Interviewer: What surface does this antibody Fv cover on its target, a DUF995 domain-containing protein? Here are the sequences, with numbering sequential along each chain.

Target: MFRFAMMAVLMPAMAGAVDWQWADGPAISAALRDQSLIYDNATQSFFASGRTVYDAGEASWGYWAVRGDQYCSQWPPSDGWDCYDVMVKPGKIRFIGVDGSMTDGMVIE

Starting design: VH: QVQLVQSGAEVKKPGASVKVSCKAFGYTFTSFAIHWVRQAPGQGLEWVGWILADSGRTRYAQKFQGRVTMTRDTSISTAYMELSRLRSDDTAVYYCARISQPPGPGALAYWGQGTMVTVSS VL: DIQMTQSPSSVSASVGDRVTIACQASQSVSDYLNWYQQRPGKAPQLLIYKVSKLQSGVPSRFSGSGSGTDFTLTINSLQPEDFATYYCQQNYNYPLTFGGGTKLEIK

This is the structural model for those sequences.
Amino acid sequence: MFRFAMMAVLMPAMAGAVDWQWADGPAISAALRDQSLIYDNATQSFFASGRTVYDAGEASWGYWAVRGDQYCSQWPPSDGWDCYDVMVKPGKIRFIGVDGSMTDGMVIE
Amino acid sequence: QVQLVQSGAEVKKPGASVKVSCKAFGYTFTSFAIHWVRQAPGQGLEWVGWILADSGRTRYAQKFQGRVTMTRDTSISTAYMELSRLRSDDTAVYYCARISQPPGPGALAYWGQGTMVTVSS
Amino acid sequence: DIQMTQSPSSVSASVGDRVTIACQASQSVSDYLNWYQQRPGKAPQLLIYKVSKLQSGVPSRFSGSGSGTDFTLTINSLQPEDFATYYCQQNYNYPLTFGGGTKLEIK
Repeated sequence: MFRFAMMAVLMPAMAGAVDWQWADGPAISAALRDQSLIYDNATQSFFASGRTVYDAGEASWGYWAVRGDQYCSQWPPSDGWDCYDVMVKPGKIRFIGVDGSMTDGMVIE
Repeated sequence: QVQLVQSGAEVKKPGASVKVSCKAFGYTFTSFAIHWVRQAPGQGLEWVGWILADSGRTRYAQKFQGRVTMTRDTSISTAYMELSRLRSDDTAVYYCARISQPPGPGALAYWGQGTMVTVSS
Repeated sequence: DIQMTQSPSSVSASVGDRVTIACQASQSVSDYLNWYQQRPGKAPQLLIYKVSKLQSGVPSRFSGSGSGTDFTLTINSLQPEDFATYYCQQNYNYPLTFGGGTKLEIK
């Protein structure tokens, strides 16, 4: 089994040089812990404490956790945990919902 | 306009396999999952699973795990569902479906016309 | 698996009547609850998503309500085209599951 190394974002040598790869639980934790992501109209930061903040003009605070090989979040006042499969490639993280929806974030740190 | 067009009806014997196709029109095929849902005659709807069109990643309902394989060919915007070791209770209409465009509901807004698969001796 | 239980399994009604259809989840599905209409011999059509939001092109006589585990589809002033089978569906957790259906028949 061959894996591409995660590369610094500075060198786009080839179109699509690294394909999306699935992240297991440890890889999800490593990719998100103390990181911030940019989405189309929002940012989200993931703290080692298990807190997360989503800012689309107004900040919303929630909780995040890795459960098995999924990223899960809870957004009070809702008590439900939403869980996602995760794919990664250099500088990008993809969250896959239960319905197969895909949400991509760009790493800013 | 979004359209999903499925392959024609199939008649199979127990123990055989069937592969149903679903060709997508009117949208960027790689941007969405394709779901498969079946309906036995006179019965309700049962989710089989989905495939992500760009990566080929799949999720199957546990009862089909080990018997179903979903694939796709992005060059012709077509998804496939193959069900193996067929038995009579696999007789059903098989639908492909796609969710609404985000930030929409994630509900199945677009459906193929269905493919009747009959399993009989 | 989250079991979705619909009641009643069938209902007879007249044009102009108001009909309610119940859907109960075996555990909370938050607001990830959808409704589909299926006419005989046709594919299902999305009617309502996120409990209460009408899909584009769906008449306002359809409405949805509820939360968590208990949900209701209401059809006000039934029209001839509303005689069909209705399914609820949760998209909160794997596997996605549907209710057993409610067949709405003309009286």

Designer: It covers several strands and the loop carrying target V98 and D99. Light-chain Y94 and L96 rest against V98, while heavy-chain H35 and W50 hydrogen-bond to the loop's backbone. Heavy-chain A33, W50 and L52 gather around target G100, and heavy-chain D54 and R59 form salt bridges with target R94 and D85, respectively. All structures and binding effects here are computed, and none has been checked by experiment.

Interviewer: How does the first round go, with heavy-chain A33E + heavy-chain H35Y + light-chain Y94K?

Designer: It ranks far worse than the start, which remains the working design. The original residues touch target G100, D99 and V98, respectively, and the variant cannot be placed reliably. Added bulk and charge around that loop may be responsible, but no single mutation can be blamed.

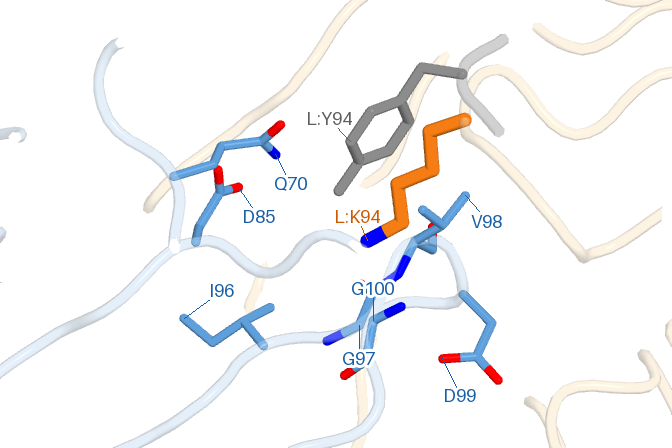
Light-chain Y94K is overlaid on the earlier pose near target D85 and V98, with the old side chain gray, the new orange and target residues blue. The close-ups each come from a single predicted structure, whose polar contacts are dashed; only those that persist from model to model count as bonds in the text.

Interviewer: What about heavy-chain F32V + heavy-chain R59K + light-chain N93V?

Designer: The ranking is essentially unchanged, so they are not kept. Lysine preserves the salt bridge to target D85, suggesting that either positive side chain serves. The valines, like the residues they replace, only graze target M102 and V98.

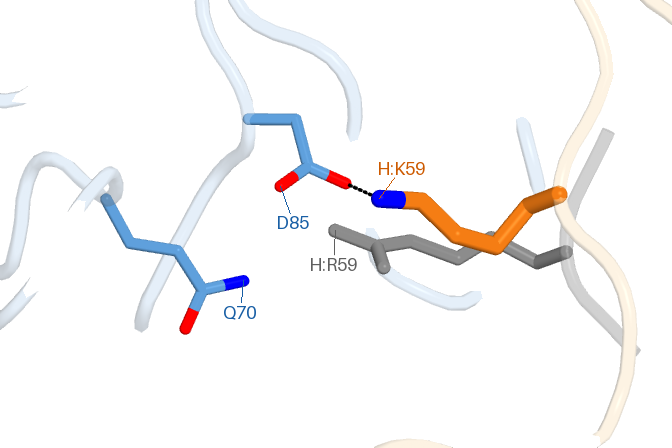
Heavy-chain R59K is shown with target Q70 and D85.

Interviewer: And light-chain N91M, in CDR-L3?

Designer: It is predicted to bind far better and becomes the working design. Asparagine only skims target V98 and D99, whereas methionine packs against D99, as heavy-chain I99 now does too. The longer, flexible side chain probably fills space beside the loop; even a charged residue offers surface for packing.

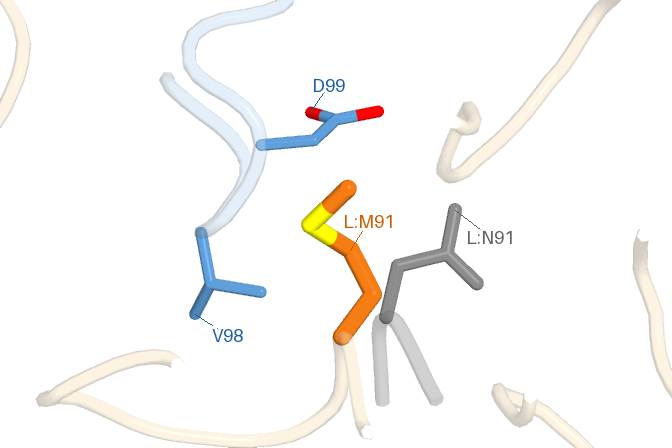
Light-chain N91M appears beside target V98 and D99.

Interviewer: What comes of heavy-chain L52V + light-chain Y92E + light-chain Y94R?

Designer: The set is computed to be strongly unfavorable and is dropped. In the working design, the leucine covers target I96, G100 and M102, while the tyrosines hydrogen-bond to the target's W81 backbone and D85. The variant has no dependable pose, so which contacts survive is unknown.

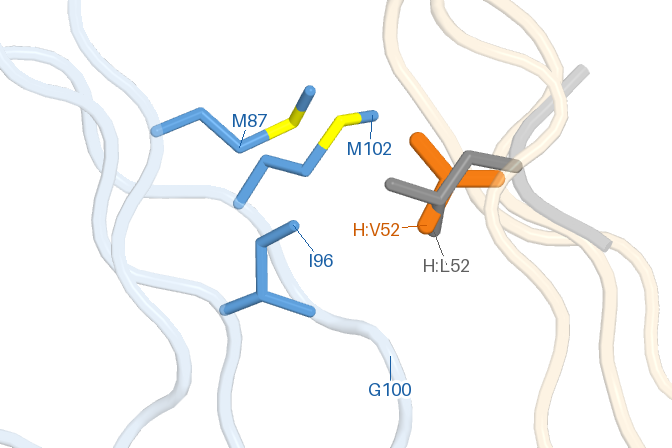
Heavy-chain L52V is drawn among target M87, I96, G100 and M102.

Interviewer: How does heavy-chain Q101D fare, in CDR-H3?

Designer: It ranks about level, and the working design stays. Neither side chain makes lasting contact with the target, so the new charge presumably has little to act on.

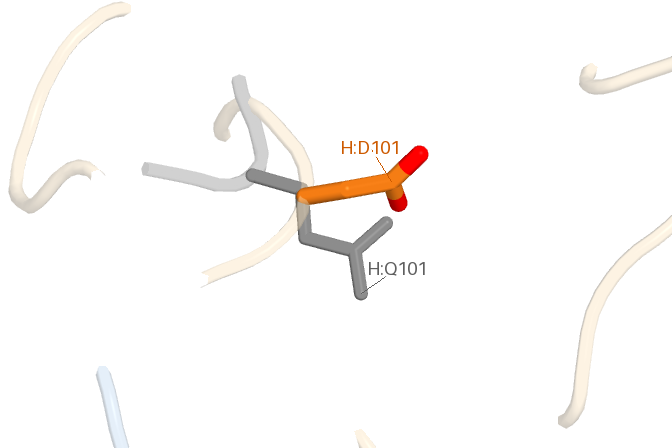
Heavy-chain Q101D is shown with no target residue near enough to draw.

Interviewer: What does light-chain Y92G do?

Designer: It ranks worse and is left out. The hydrogen bond to the backbone of target W81 disappears, and glycine merely brushes target V98. The cost could come from the lost bond, the missing ring or a looser CDR-L3.

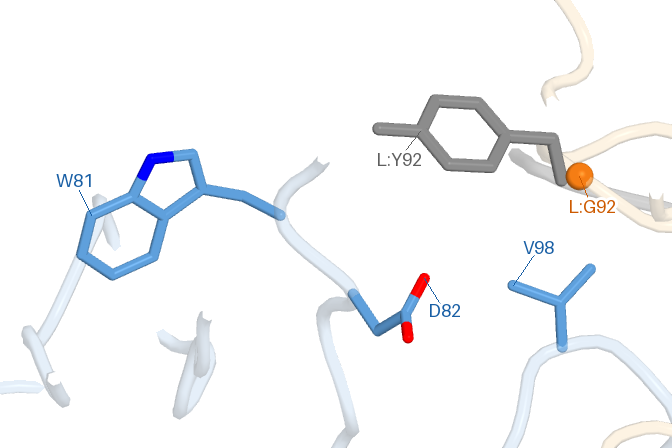
Light-chain Y92G appears with target W81, D82 and V98.

Interviewer: And heavy-chain G106D?

Designer: Predicted binding is far worse, so glycine stays. Its backbone hydrogen-bonds to target D99, while the variant finds no reliable placement. Aspartate here would plausibly crowd D99 and set two negative charges together.

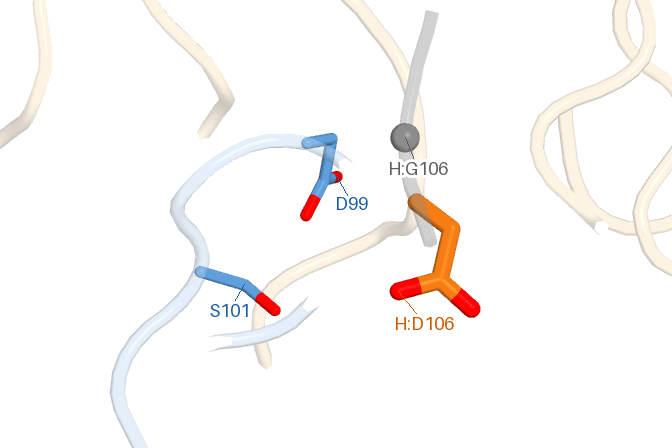
Heavy-chain G106D is drawn near target D99 and S101.

Interviewer: What happens with light-chain Y94K alone?

Designer: It is computed to be unfavorable and is not adopted. Lysine replaces the hydrogen bond to target D85 with a salt bridge and still contacts V98, while heavy-chain R59 gains packing against target W22. The contacts alone don't explain the decline, though a flat ring may cover V98 better than a flexible chain.

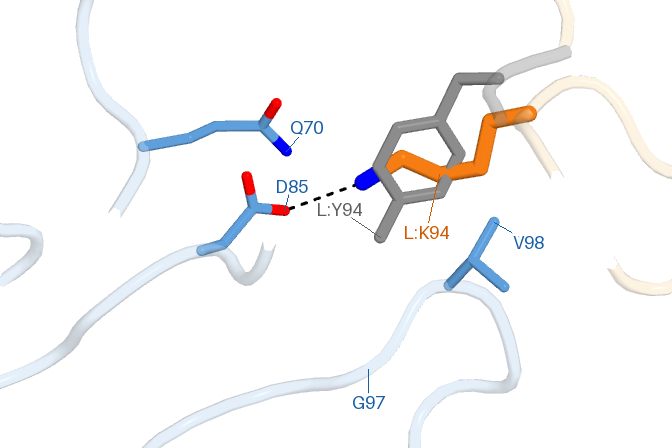
Light-chain Y94K is shown with target Q70, D85, G97 and V98.

Interviewer: How about light-chain Y92F?

Designer: It is computed to be roughly neutral, and tyrosine stays. Phenylalanine loses the bond to target W81 and only lightly touches W81, D82 and V98. Since glycine ranks worse here, the ring's bulk appears to matter more than the hydroxyl.

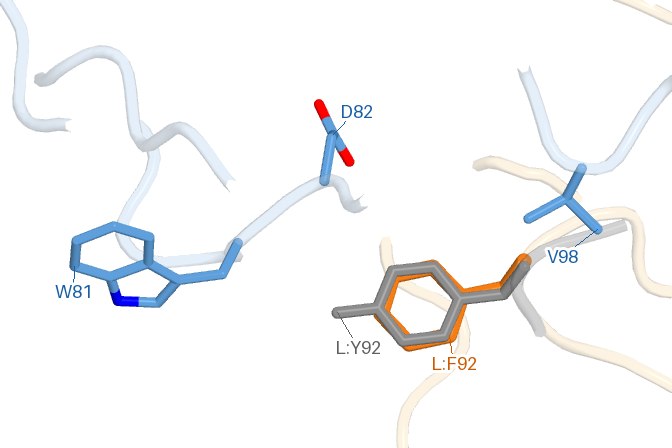
Light-chain Y92F appears near target W81, D82 and V98.

Interviewer: Where does heavy-chain L52V + heavy-chain P105R + light-chain Y94D land?

Designer: It ranks far worse and is discarded. Valine keeps target M102 but loses I96 and G100. Aspartate still meets target V98 but loses the bond to D85, which it may repel. Arginine, where proline hardly reaches target D99, gains a salt bridge to D82 and packing on V98 and D99. Other contacts shift both ways. The losses seem to outweigh the gains, though the mutations' effects cannot be separated.

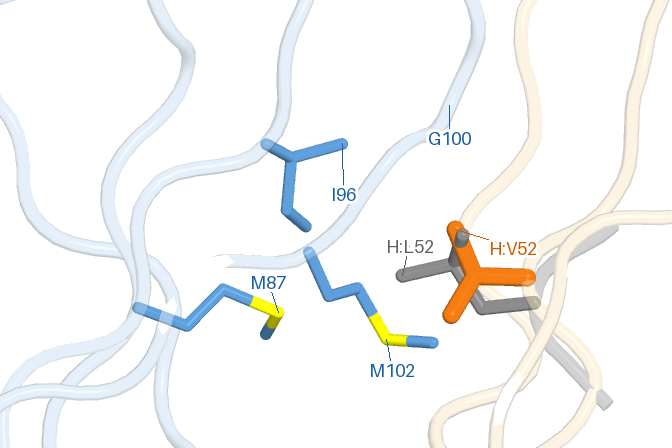
Heavy-chain L52V is shown against target M87, I96, G100 and M102.

Interviewer: What is the result for light-chain Y94S?

Designer: It is predicted to bind worse, so tyrosine remains. Serine loses the bond to target D85 and most contact with V98. Taken with lysine, this suggests the position suits a side chain that supplies both a ring and a polar tip.

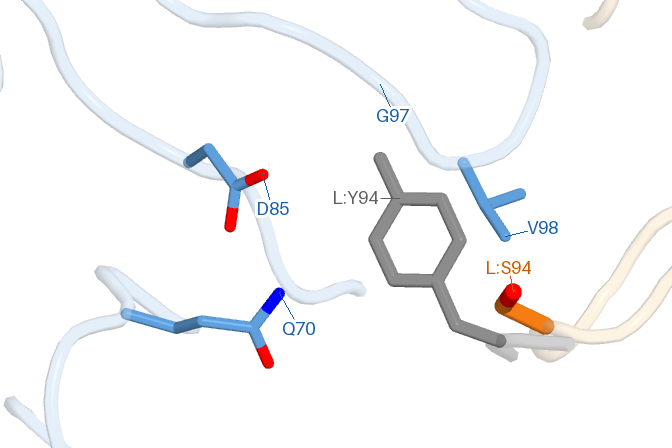
Light-chain Y94S is drawn with target Q70, D85, G97 and V98.

Interviewer: And heavy-chain F32R, in CDR-H1?

Designer: That round ranks far worse, and the mutation is dropped. Either residue scarcely touches target M102, but elsewhere heavy-chain R57 loses target M87 and light-chain Y94 loses its bond to D85. Valine is tolerated here in an earlier combination, so arginine's charge or length may disturb the fit indirectly.

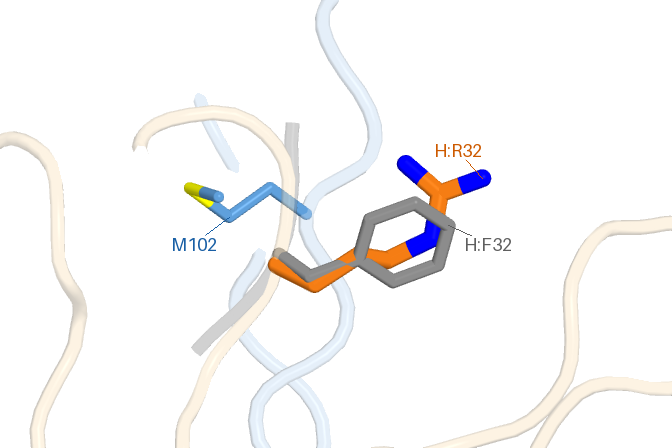
Heavy-chain F32R appears beside target M102.

Interviewer: What about its neighbor, heavy-chain A33Q?

Designer: It is computed to be highly unfavorable, and alanine stays. Alanine sits against target G100, and with glutamine the pose is uncertain. A target glycine lets the binder approach closely, probably leaving little room, which also fits the combination containing glutamate here.

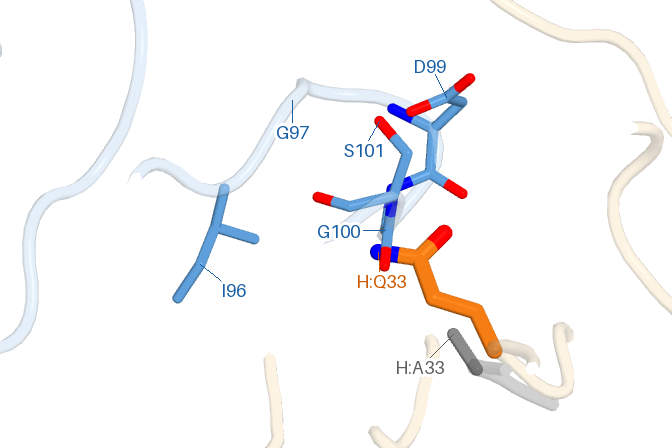
Heavy-chain A33Q is overlaid on the earlier pose near target D99, G100 and S101.

Interviewer: How does heavy-chain S31G + heavy-chain L52Y + light-chain Y32N compare?

Designer: It ranks far worse, and none is kept. Originally, serine just grazes target M102, leucine covers the patch around I96, and light-chain Y32 packs against and hydrogen-bonds to target D82. Crowding the patch or losing D82 could matter, but without a trustworthy pose these are guesses.

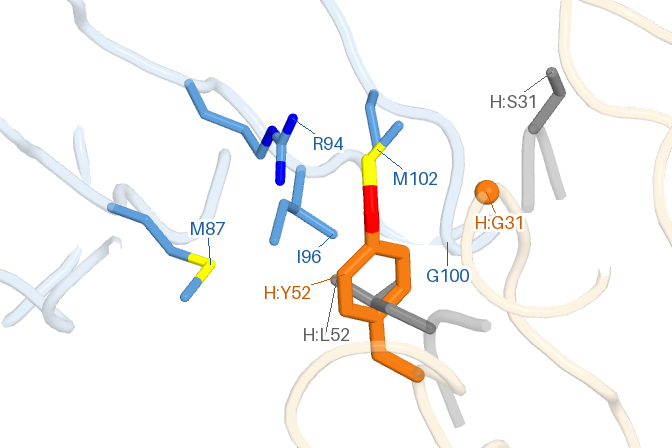
Heavy-chain L52Y + S31G are shown with target M87, R94, I96, G100 and M102.

Interviewer: What does heavy-chain W50N do, in CDR-H2?

Designer: Predicted binding is much worse, so tryptophan is retained. It lies across target I96 and G100 and hydrogen-bonds to the V98 backbone, whereas asparagine hardly reaches V98. New contacts elsewhere apparently cannot replace a broad ring that both packs and donates a hydrogen bond.

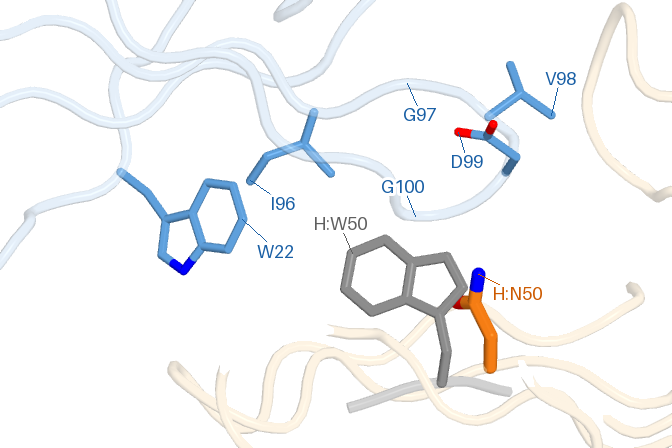
Heavy-chain W50N appears with target W22, I96, V98 and G100.

Interviewer: And heavy-chain S55V + heavy-chain G106S + light-chain N93D?

Designer: This ranks better, and all three enter the working design. Valine packs against target W20 and M87, a nonpolar pair of which serine only brushes M87. Heavy-chain S106 bonds to target D99 through its side chain, where glycine uses its backbone. Light-chain position 93 remains marginal to target V98. The heavy-chain mutations offer plausible explanations, but neither is isolated.

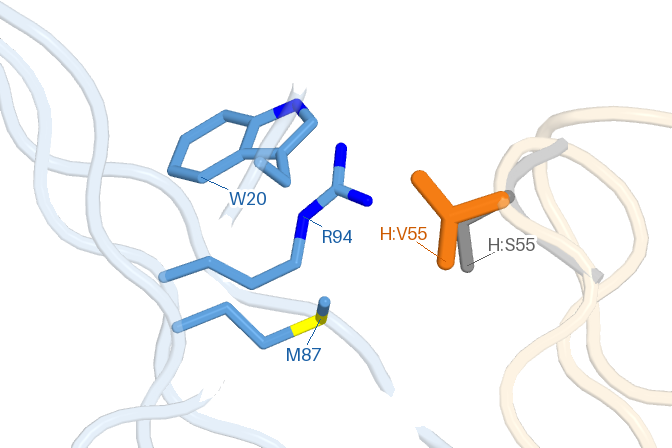
Heavy-chain S55V is drawn near target W20, M87 and R94.

Interviewer: What happens with heavy-chain R57A?

Designer: It is computed to be favorable and is carried forward. Arginine rests on target W22; alanine contacts both W22 and M87, and heavy-chain R59 now reaches W22 too. Removing a long, charged side chain may let CDR-H2 settle against this nonpolar patch.

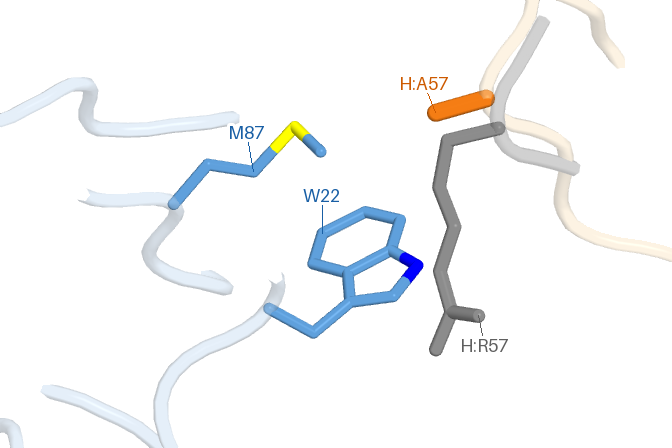
Heavy-chain R57A is shown with target W22 and M87.

Interviewer: How about heavy-chain T58H?

Designer: It ranks much the same and is not taken up. Both residues make only glancing contact with target W22, so the ring seems to add little.

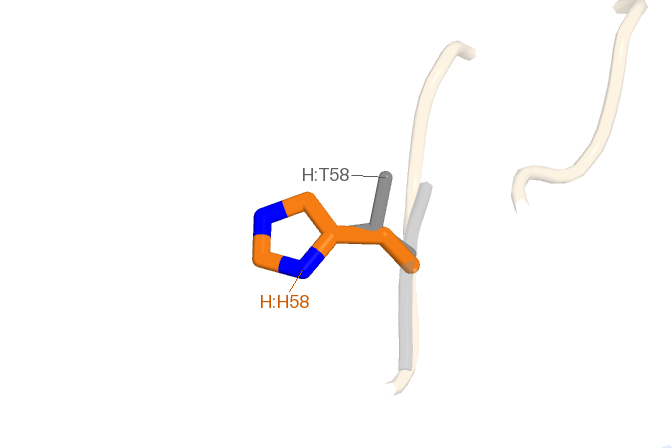
Heavy-chain T58H appears with no target residue close enough to draw.

Interviewer: Which design ranks best overall?

Designer: The one carrying heavy-chain S55V + R57A + G106S and light-chain N91M + N93D. It is predicted to bind far better than the start, with a confidently modeled interface.

Its sequence: VH: QVQLVQSGAEVKKPGASVKVSCKAFGYTFTSFAIHWVRQAPGQGLEWVGWILADVGATRYAQKFQGRVTMTRDTSISTAYMELSRLRSDDTAVYYCARISQPPGPSALAYWGQGTMVTVSS VL: DIQMTQSPSSVSASVGDRVTIACQASQSVSDYLNWYQQRPGKAPQLLIYKVSKLQSGVPSRFSGSGSGTDFTLTINSLQPEDFATYYCQQMYDYPLTFGGGTKLEIK

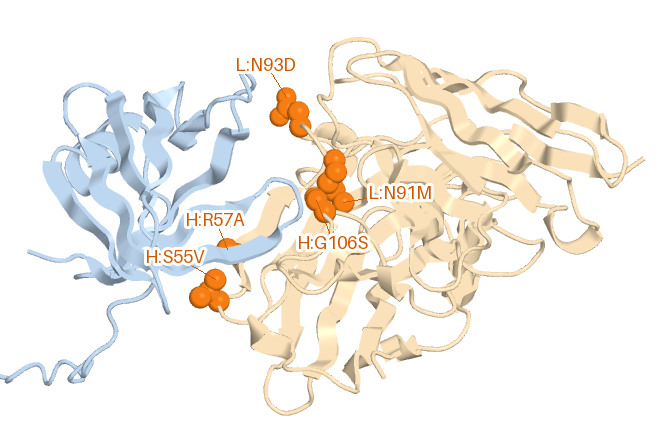
The final complex shows the target in pale blue and the binder in pale orange, with mutated side chains as orange spheres.

Interviewer: So what does this target want from a binder?

Designer: The predictions favor a close fit around target I96 through M102. On the heavy chain, that means small A33, broad W50 and probably leucine at 52, with H35 and a small, uncharged residue at 106 bonding to target D99. On the light chain, they favor methionine at 91, an aromatic ring at 92 and tyrosine at 94.

Beside that core, they favor compact nonpolar residues at heavy-chain 55 and 57, facing target W20, W22 and M87, though only 57 is changed alone. Heavy-chain D54, a positive residue at heavy-chain 59 and light-chain Y32 supply partners for target R94, D85 and D82.

They disfavor arginine at heavy-chain 32, bulk at heavy-chain 33, aspartate at heavy-chain 106, and trading a well-packed ring for a smaller or charged side chain, even one that gains a salt bridge.